# Designing an antibody Fv against an Acinetobacter tRNA_anti-like family protein

Target sequence: MIKKIILSLLLLQSTAIFAKTVQLDELYQRYSEADYSSLELAEYNTEVDFQAIVSALDENIEGGVLLEVAGLKDSTTALARVVPVDTAAAQFSQLQEGQKVHLKCTVEMASGSEYLSLGECAVK

Starting Fv (heavy chain H: and light chain L:, each numbered sequentially; unprefixed residues are the target's): VH: QVQLQQSGPELVKPGVSVKISCKASGYTFTRYPMYWVKQRPGQGLEWIGWIFPIDGKTKYNEKFKGKATLTADTSSSTASMQLSSLTSEDSAVYFCARTQDGAADYWGQGTSVTVSS VL: DIVLTQSPASLAVSLGQRATISCRASESVTAGSDHAVNWYQQKPGQPPKLLIYRASSLLSGIPARFSGSGSRTDFTLTINPVEADDVATYYCQQVLKLPLTFGSGTKLEIK

Folding the sequences together gives this model.
Amino acid sequence: MIKKIILSLLLLQSTAIFAKTVQLDELYQRYSEADYSSLELAEYNTEVDFQAIVSALDENIEGGVLLEVAGLKDSTTALARVVPVDTAAAQFSQLQEGQKVHLKCTVEMASGSEYLSLGECAVK
Amino acid sequence: QVQLQQSGPELVKPGVSVKISCKASGYTFTRYPMYWVKQRPGQGLEWIGWIFPIDGKTKYNEKFKGKATLTADTSSSTASMQLSSLTSEDSAVYFCARTQDGAADYWGQGTSVTVSS
Amino acid sequence: DIVLTQSPASLAVSLGQRATISCRASESVTAGSDHAVNWYQQKPGQPPKLLIYRASSLLSGIPARFSGSGSRTDFTLTINPVEADDVATYYCQQVLKLPLTFGSGTKLEIK
């Protein structure tokens, strides 16, 4: 008689990757202290969720939609450049300077930039 | 119409210092780092360092520490590089460039420095 | 320091043909999906001009006959078809680690 031990397979329910909630000012401070390299950030290549103030609408060097955003502590100093996911580009084009926004973005590579590079962004 | 206008050519003797200016126009000077590049005649490009005009922070290529000093004057939208204790090895064209993520999308016209005895 | 070695050092191509310029890094310049290589064109007597950003992104206003590709240590700039206006020296640049470094350069001529 073979006794089989039923091993319960505990599957980690990690199918949902939650965006980390951050303060943009704190994220930027760590970025600047890392010699303006996002590669030293734990958030690099992950989604972050944050509030920001629109500083400018512009175009990136590829001619696409670009948003410059400030943190909540100093709305006059842009901290990040934000590029929308393609499906949100029209929505981003309607945002106005001074508007408070809630964004979810991927932290992208930035090296030798005064700004964090945040891509694949959507408005929450 | 982003423009970076550099100061004119310099012909100097060994041992002196020179200051090259780079006047920015057509964009918000404090929103883009400025970096400096050396190009010796018939040779490639060397990154000297960069300056972040918003807070004045600098980073230097170790090769140029003690040789180059970068400054920025936000009231005049002017970045400057001082080269000290010049030798013949410092004879080159020097460029300022506005950068985004290390990519230099606008360049000054270059400043020729010639060190001769 | 990350050394970028370009090949060939010089290249002569007939008008209308394809030019291929290689840039090899001494260590990977890719982090995740980010390929931290830019390409510049420098015509005689002029400052460098940015062509390609992050290995493959073409700047606004640069002709579509310029393209870039590659990952990790191996990157390529392609010019197809080559035109007379393309006589220049081409430089790759890595922006992953300080100090920022440029490739050795490739001079393109029309034969």

All structures and binding effects here are computed predictions that experiments would have to confirm.

## The heavy chain around target E114

The first variant carried H:I54R in CDR-H2, where isoleucine had rested against target E114. The calculation favored it, and it was carried forward. Arginine formed a salt bridge with E114 and a hydrogen bond to the A78 backbone, suggesting that a long, positive side chain suited this acidic spot.

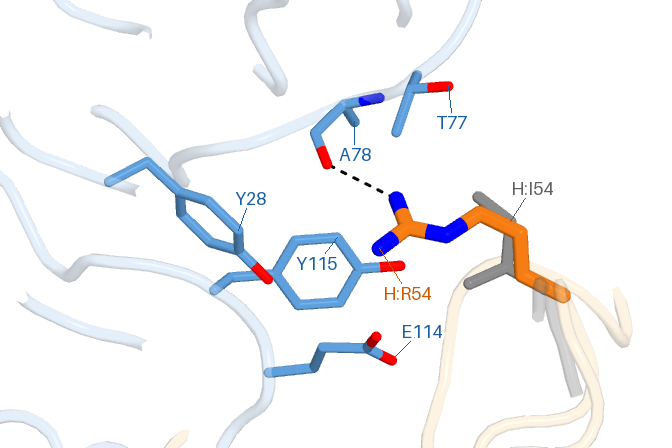
H:I54R near target A78 and E114, with the old binder laid onto the new pose, the old side chain gray, the new one orange and target residues blue. Dashes in these pictures mark polar contacts in a single prediction; the text counts only contacts that most of the models share.

H:R54G then replaced the arginine that reached A78 and E114. This variant was strongly disfavored. No reliable binding pose emerged, plausibly because glycine offered no side chain for either interaction and made the loop more flexible.

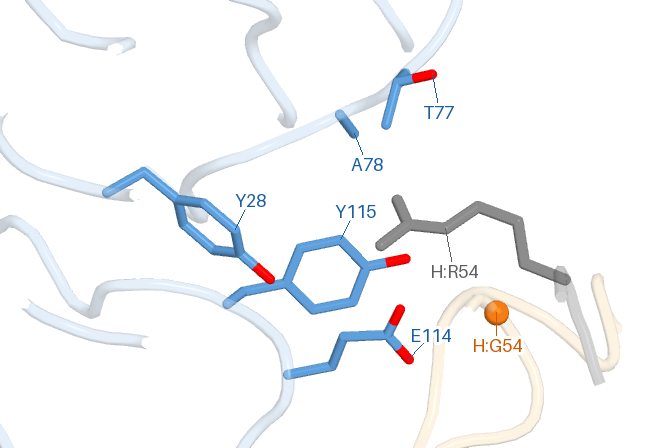
H:R54G, with target A78, E114 and Y115.

In CDR-H1, H:P33S replaced a proline that had no consistent target contact in the best design so far. The substitution was favored and kept. Serine hydrogen-bonded to E114 through both its hydroxyl and its backbone, donors that proline lacks. That may explain the gain, which came even though the H:R54 salt bridge was absent from this model.

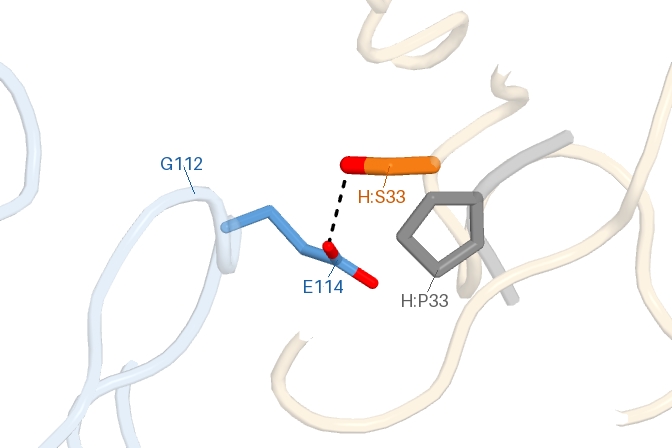
H:P33S beside target G112 and E114.

H:F52E put an acid in place of a CDR-H2 ring that lay against E114. The calculation disfavored it. The glutamate still touched E114, but the two negative charges probably repelled each other, and the hydrogen bonds from H:S33 disappeared.

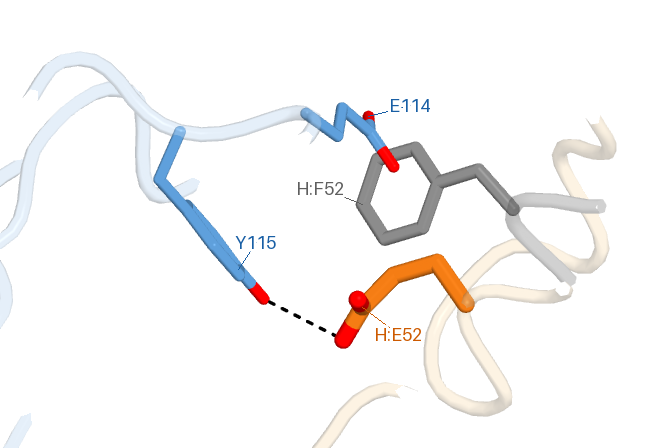
H:F52E near target E114 and Y115.

## Target S111 and the neighboring loop residues

L:V95G removed the side chain of a CDR-L3 residue whose backbone hydrogen-bonded to S111. The calculation was indifferent, so valine stayed. Glycine only grazed S111, while H:K57 gained a hydrogen bond to Y36. The valine contact appeared dispensable in this setting.

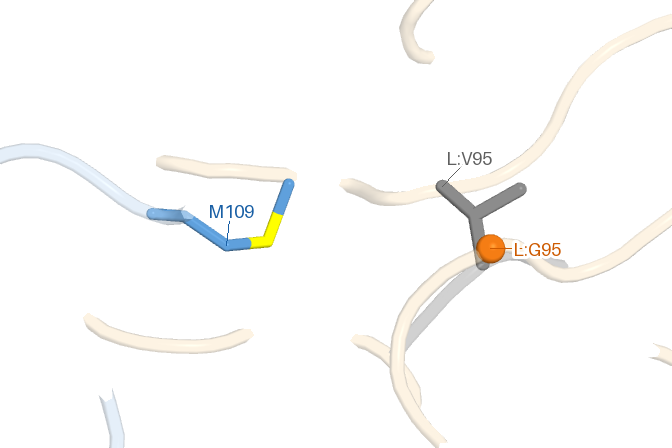
L:V95G, with target M109.

H:F52L exchanged the ring against E114 for a branched aliphatic side chain. The prediction was essentially unchanged, and phenylalanine remained. Leucine preserved the E114 contact, suggesting that aromaticity was not essential here.

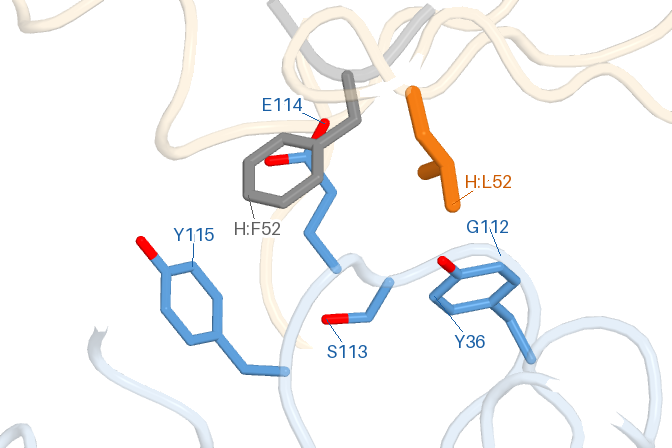
H:F52L amid target Y36 and G112 to Y115.

## CDR-H3 at target I61, and CDR-H2 across the site

H:Q100Y altered a CDR-H3 glutamine that touched I61. Favored by the calculation, this variant became the best design so far. Tyrosine covered both N60 and I61, and its broad ring probably buried more of their surface. Contacts also shifted elsewhere: H:S33 bonded to the G112 backbone, H:F52 reached Y36, and H:Y32 lost a hydrogen bond to D58.

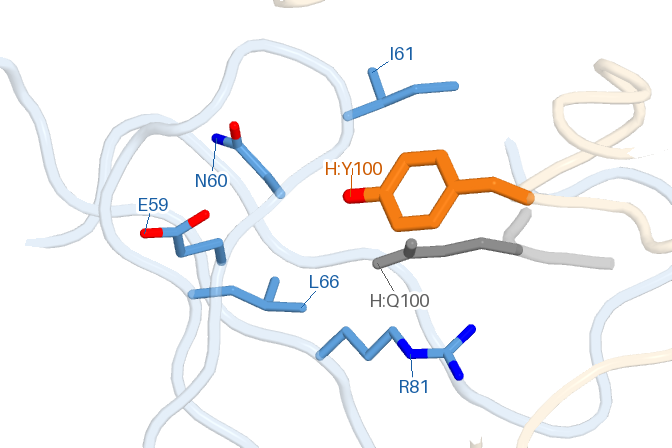
H:Q100Y beside target N60, I61 and R81.

By now H:F52 lay across Y36, G112, S113 and E114, and the next variant carried H:F52I. It was disfavored. Isoleucine retained only Y36 and E114, and the backbone hydrogen bond between H:G102 and S111 was lost. Branching close to the backbone may fit this surface poorly, although the tolerated leucine had been tested in an earlier design.

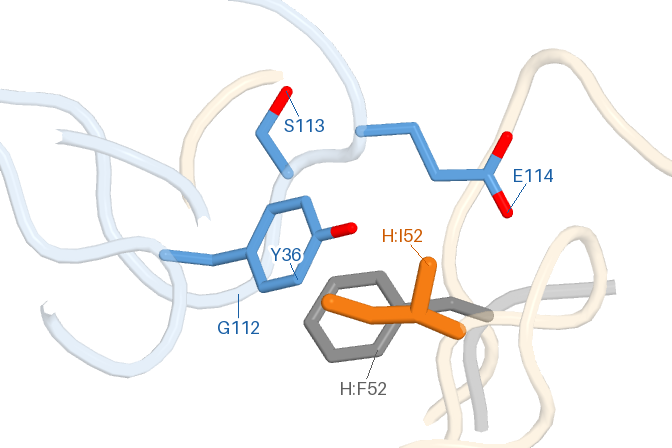
H:F52I, with target Y36, G112, S113 and E114.

H:R54Y replaced an arginine that now hydrogen-bonded to Y28 and the A78 backbone and again formed its salt bridge with E114. The calculation strongly disfavored the change. Tyrosine found no stable contact, and the bond from H:G102 to S111 was lost here too. Bulk evidently could not stand in for arginine's charge and flexible reach.

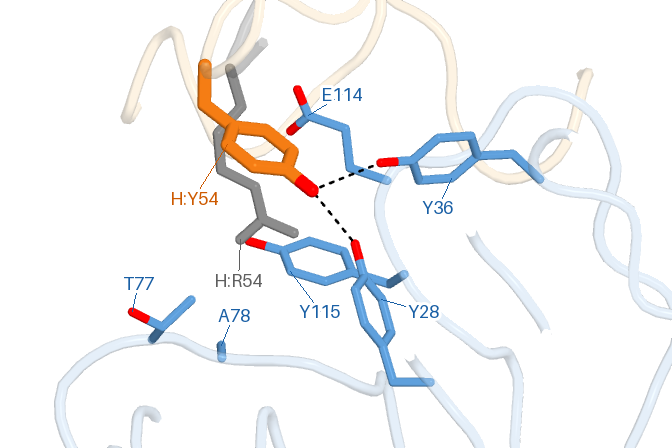
H:R54Y near target Y28, A78 and E114.

## The edges of the interface

H:R31K changed a CDR-H1 arginine that formed salt bridges with D58 and E68, touched Y115 and bonded to R81 through its backbone. This was neither favored nor disfavored, and arginine was retained. Lysine preserved the E68 salt bridge and the backbone bond, which suggested that the D58 and Y115 contacts added little.

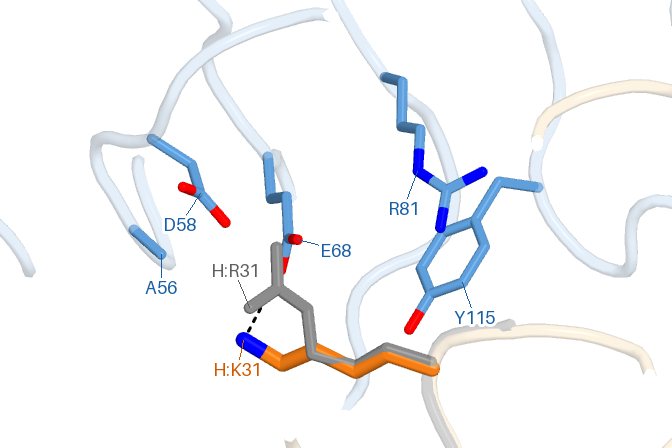
H:R31K, with target D58, E68, R81 and Y115.

L:H35K changed a CDR-L1 histidine with no persistent target contact. It made no appreciable difference and was not kept. Lysine also stayed clear of the target, so its charge presumably had no partner.

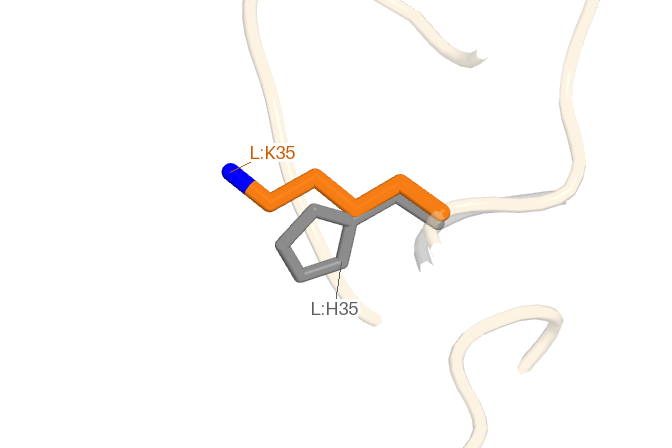
L:H35K, with no target residue near enough to draw.

In CDR-L2, L:L58I replaced a leucine that only brushed E62. The calculation treated the two about equally, and leucine stayed. Isoleucine made the same marginal contact, probably too little for its shape to matter.

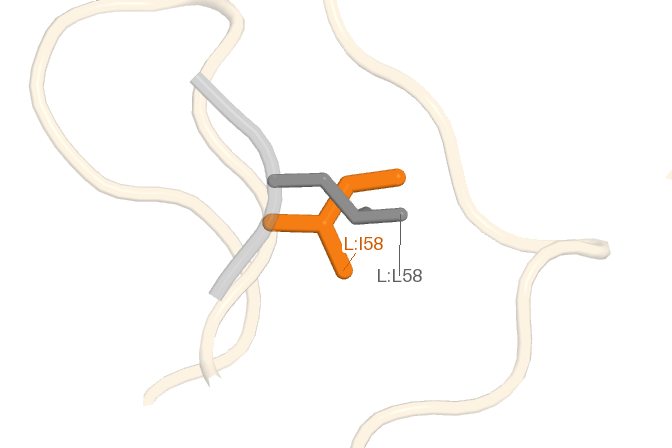
L:L58I, with no target residue within drawing range.

## The rings near target I61 and R81

H:Y100H placed a smaller ring where tyrosine covered N60 and I61. Histidine was disfavored by the calculation. It touched the same two residues, so the contacts alone did not explain the result. A smaller, more polar ring may shield I61 less well.

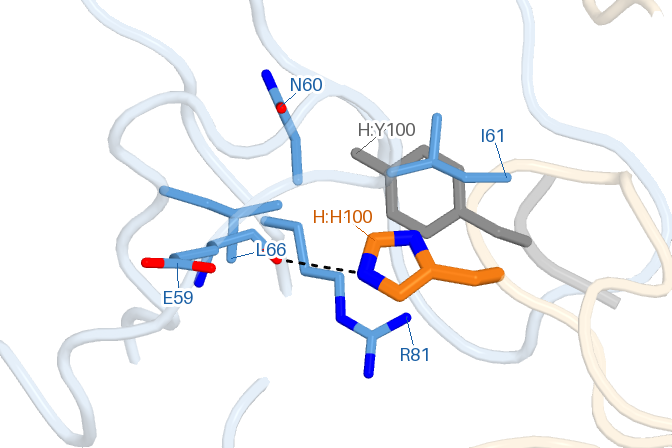
H:Y100H beside target N60 and I61.

The next variant, H:Y32P + L:Y53I, replaced two tyrosines, one in CDR-H1 against R81 and one in the light-chain framework against I61. The pair was strongly disfavored. Proline left R81 and only skimmed E114 and Y115, while isoleucine touched I61 and E62. H:S33 also lost its bond to G112. Proline may have distorted CDR-H1, but neither substitution was tested alone.

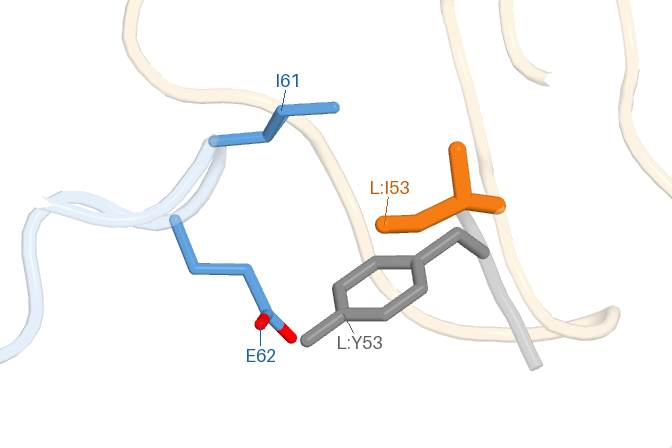
L:Y53I, one of the variant's two substitutions, beside target I61 and E62.

## Both chains along target E108 to Y115

H:D55N + L:D34E changed two aspartates. H:D55 had hydrogen-bonded to Y36 and, through its backbone, to E114, whose negative charge lay close to its own. L:D34 had touched Y44 and M109, hydrogen-bonding to the former and to the backbone of the latter. The calculation favored the pair, and both were carried forward.

H:N55 hydrogen-bonded to E114 without the charge conflict. L:E34 kept both hydrogen bonds and also reached E108, at the cost of bringing two acids together. Relief of repulsion at E114 was a plausible reason for the gain, but the two contributions could not be separated.

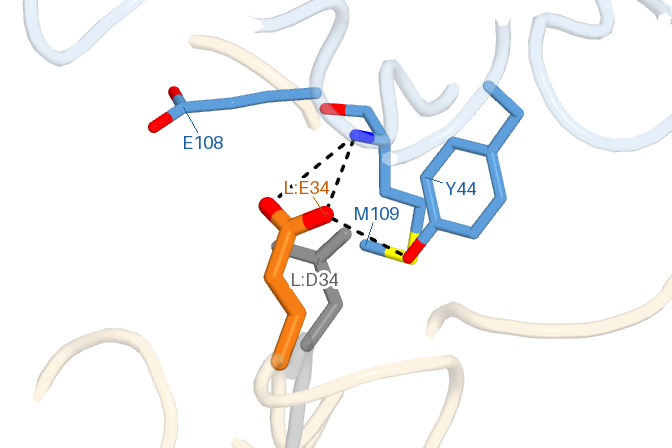
L:D34E, one of the paired substitutions, with target Y44, E108 and M109.

H:G102H added a side chain where CDR-H3 made a backbone-to-backbone hydrogen bond with S111. This variant was disfavored. Histidine bonded to the S111 backbone through its ring instead and touched G112, while the bonds from H:S33 to G112 and H:N55 to E114 vanished. The added bulk probably disturbed the close fit of the loops.

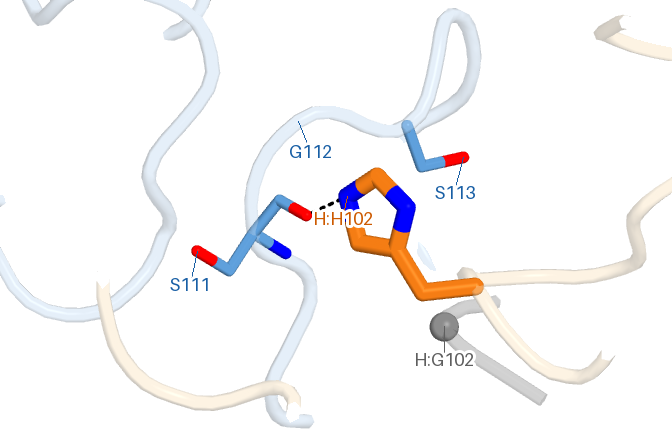
H:G102H against target S111, G112 and S113.

H:R54V + L:Y53I replaced the arginine engaging A78, E114 and Y115, along with the tyrosine on I61. The calculation disfavored the combination. Valine merely touched E114, and isoleucine again met I61 and E62. Losing the arginine's polar contacts was a likely cause, consistent with the other variants at H:54, though L:Y53I may have contributed.

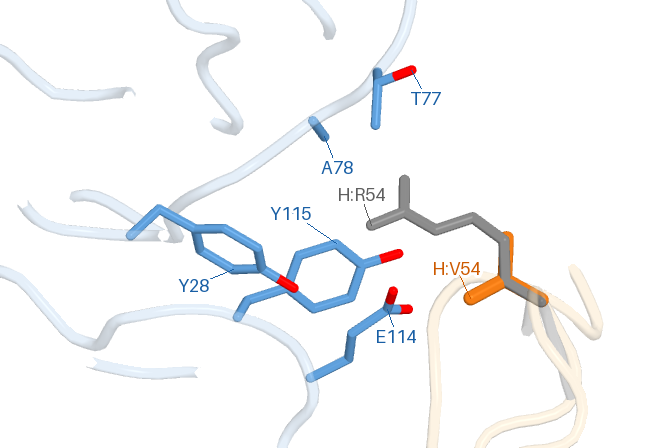
H:R54V, one of the two substitutions, with target A78, E114 and Y115.

## The complex as a whole

The best design overall carried H:P33S + H:I54R + H:D55N + H:Q100Y + L:D34E. The calculation strongly favored it over the starting Fv and modelled its interface with confidence.

Final sequence: VH: QVQLQQSGPELVKPGVSVKISCKASGYTFTRYSMYWVKQRPGQGLEWIGWIFPRNGKTKYNEKFKGKATLTADTSSSTASMQLSSLTSEDSAVYFCARTYDGAADYWGQGTSVTVSS VL: DIVLTQSPASLAVSLGQRATISCRASESVTAGSEHAVNWYQQKPGQPPKLLIYRASSLLSGIPARFSGSGSRTDFTLTINPVEADDVATYYCQQVLKLPLTFGSGTKLEIK

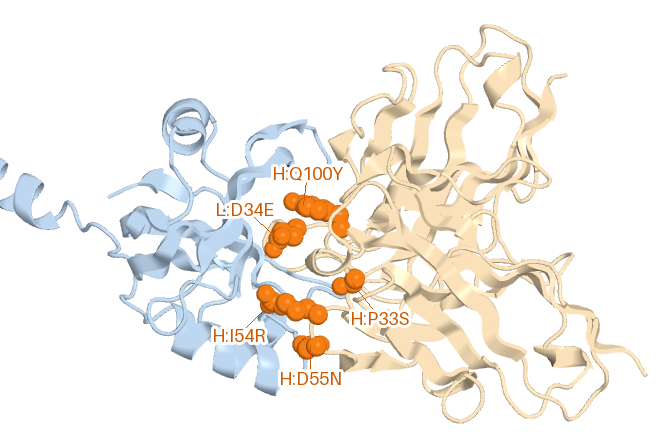
The final complex, with the target pale blue, the binder pale orange and the side chains that differ from the start as orange spheres.

The predictions favor a binder that grips the target loop from M109 to Y115 and complements the charge of E114. Arginine at H:54 was preferred to every alternative tried. Nearby, they favor a small hydrogen-bond donor at H:33, phenylalanine or possibly leucine at H:52, and perhaps a neutral amide at H:55. Glycine at H:102 lets the backbone meet S111 directly.

On the target's N60 and I61, the predictions favor a large aromatic side chain, tyrosine at H:100. Either arginine or lysine at H:31 can pair with E68, and L:E34 supplies modelled hydrogen bonds to Y44 and M109. Substitutions at L:35, L:58 and L:95 made little difference.

The changes to avoid, by these predictions, are removing H:R54, placing glutamate or isoleucine at H:52, swapping H:Y100 for a smaller polar residue, crowding H:102, and combining H:Y32P with L:Y53I.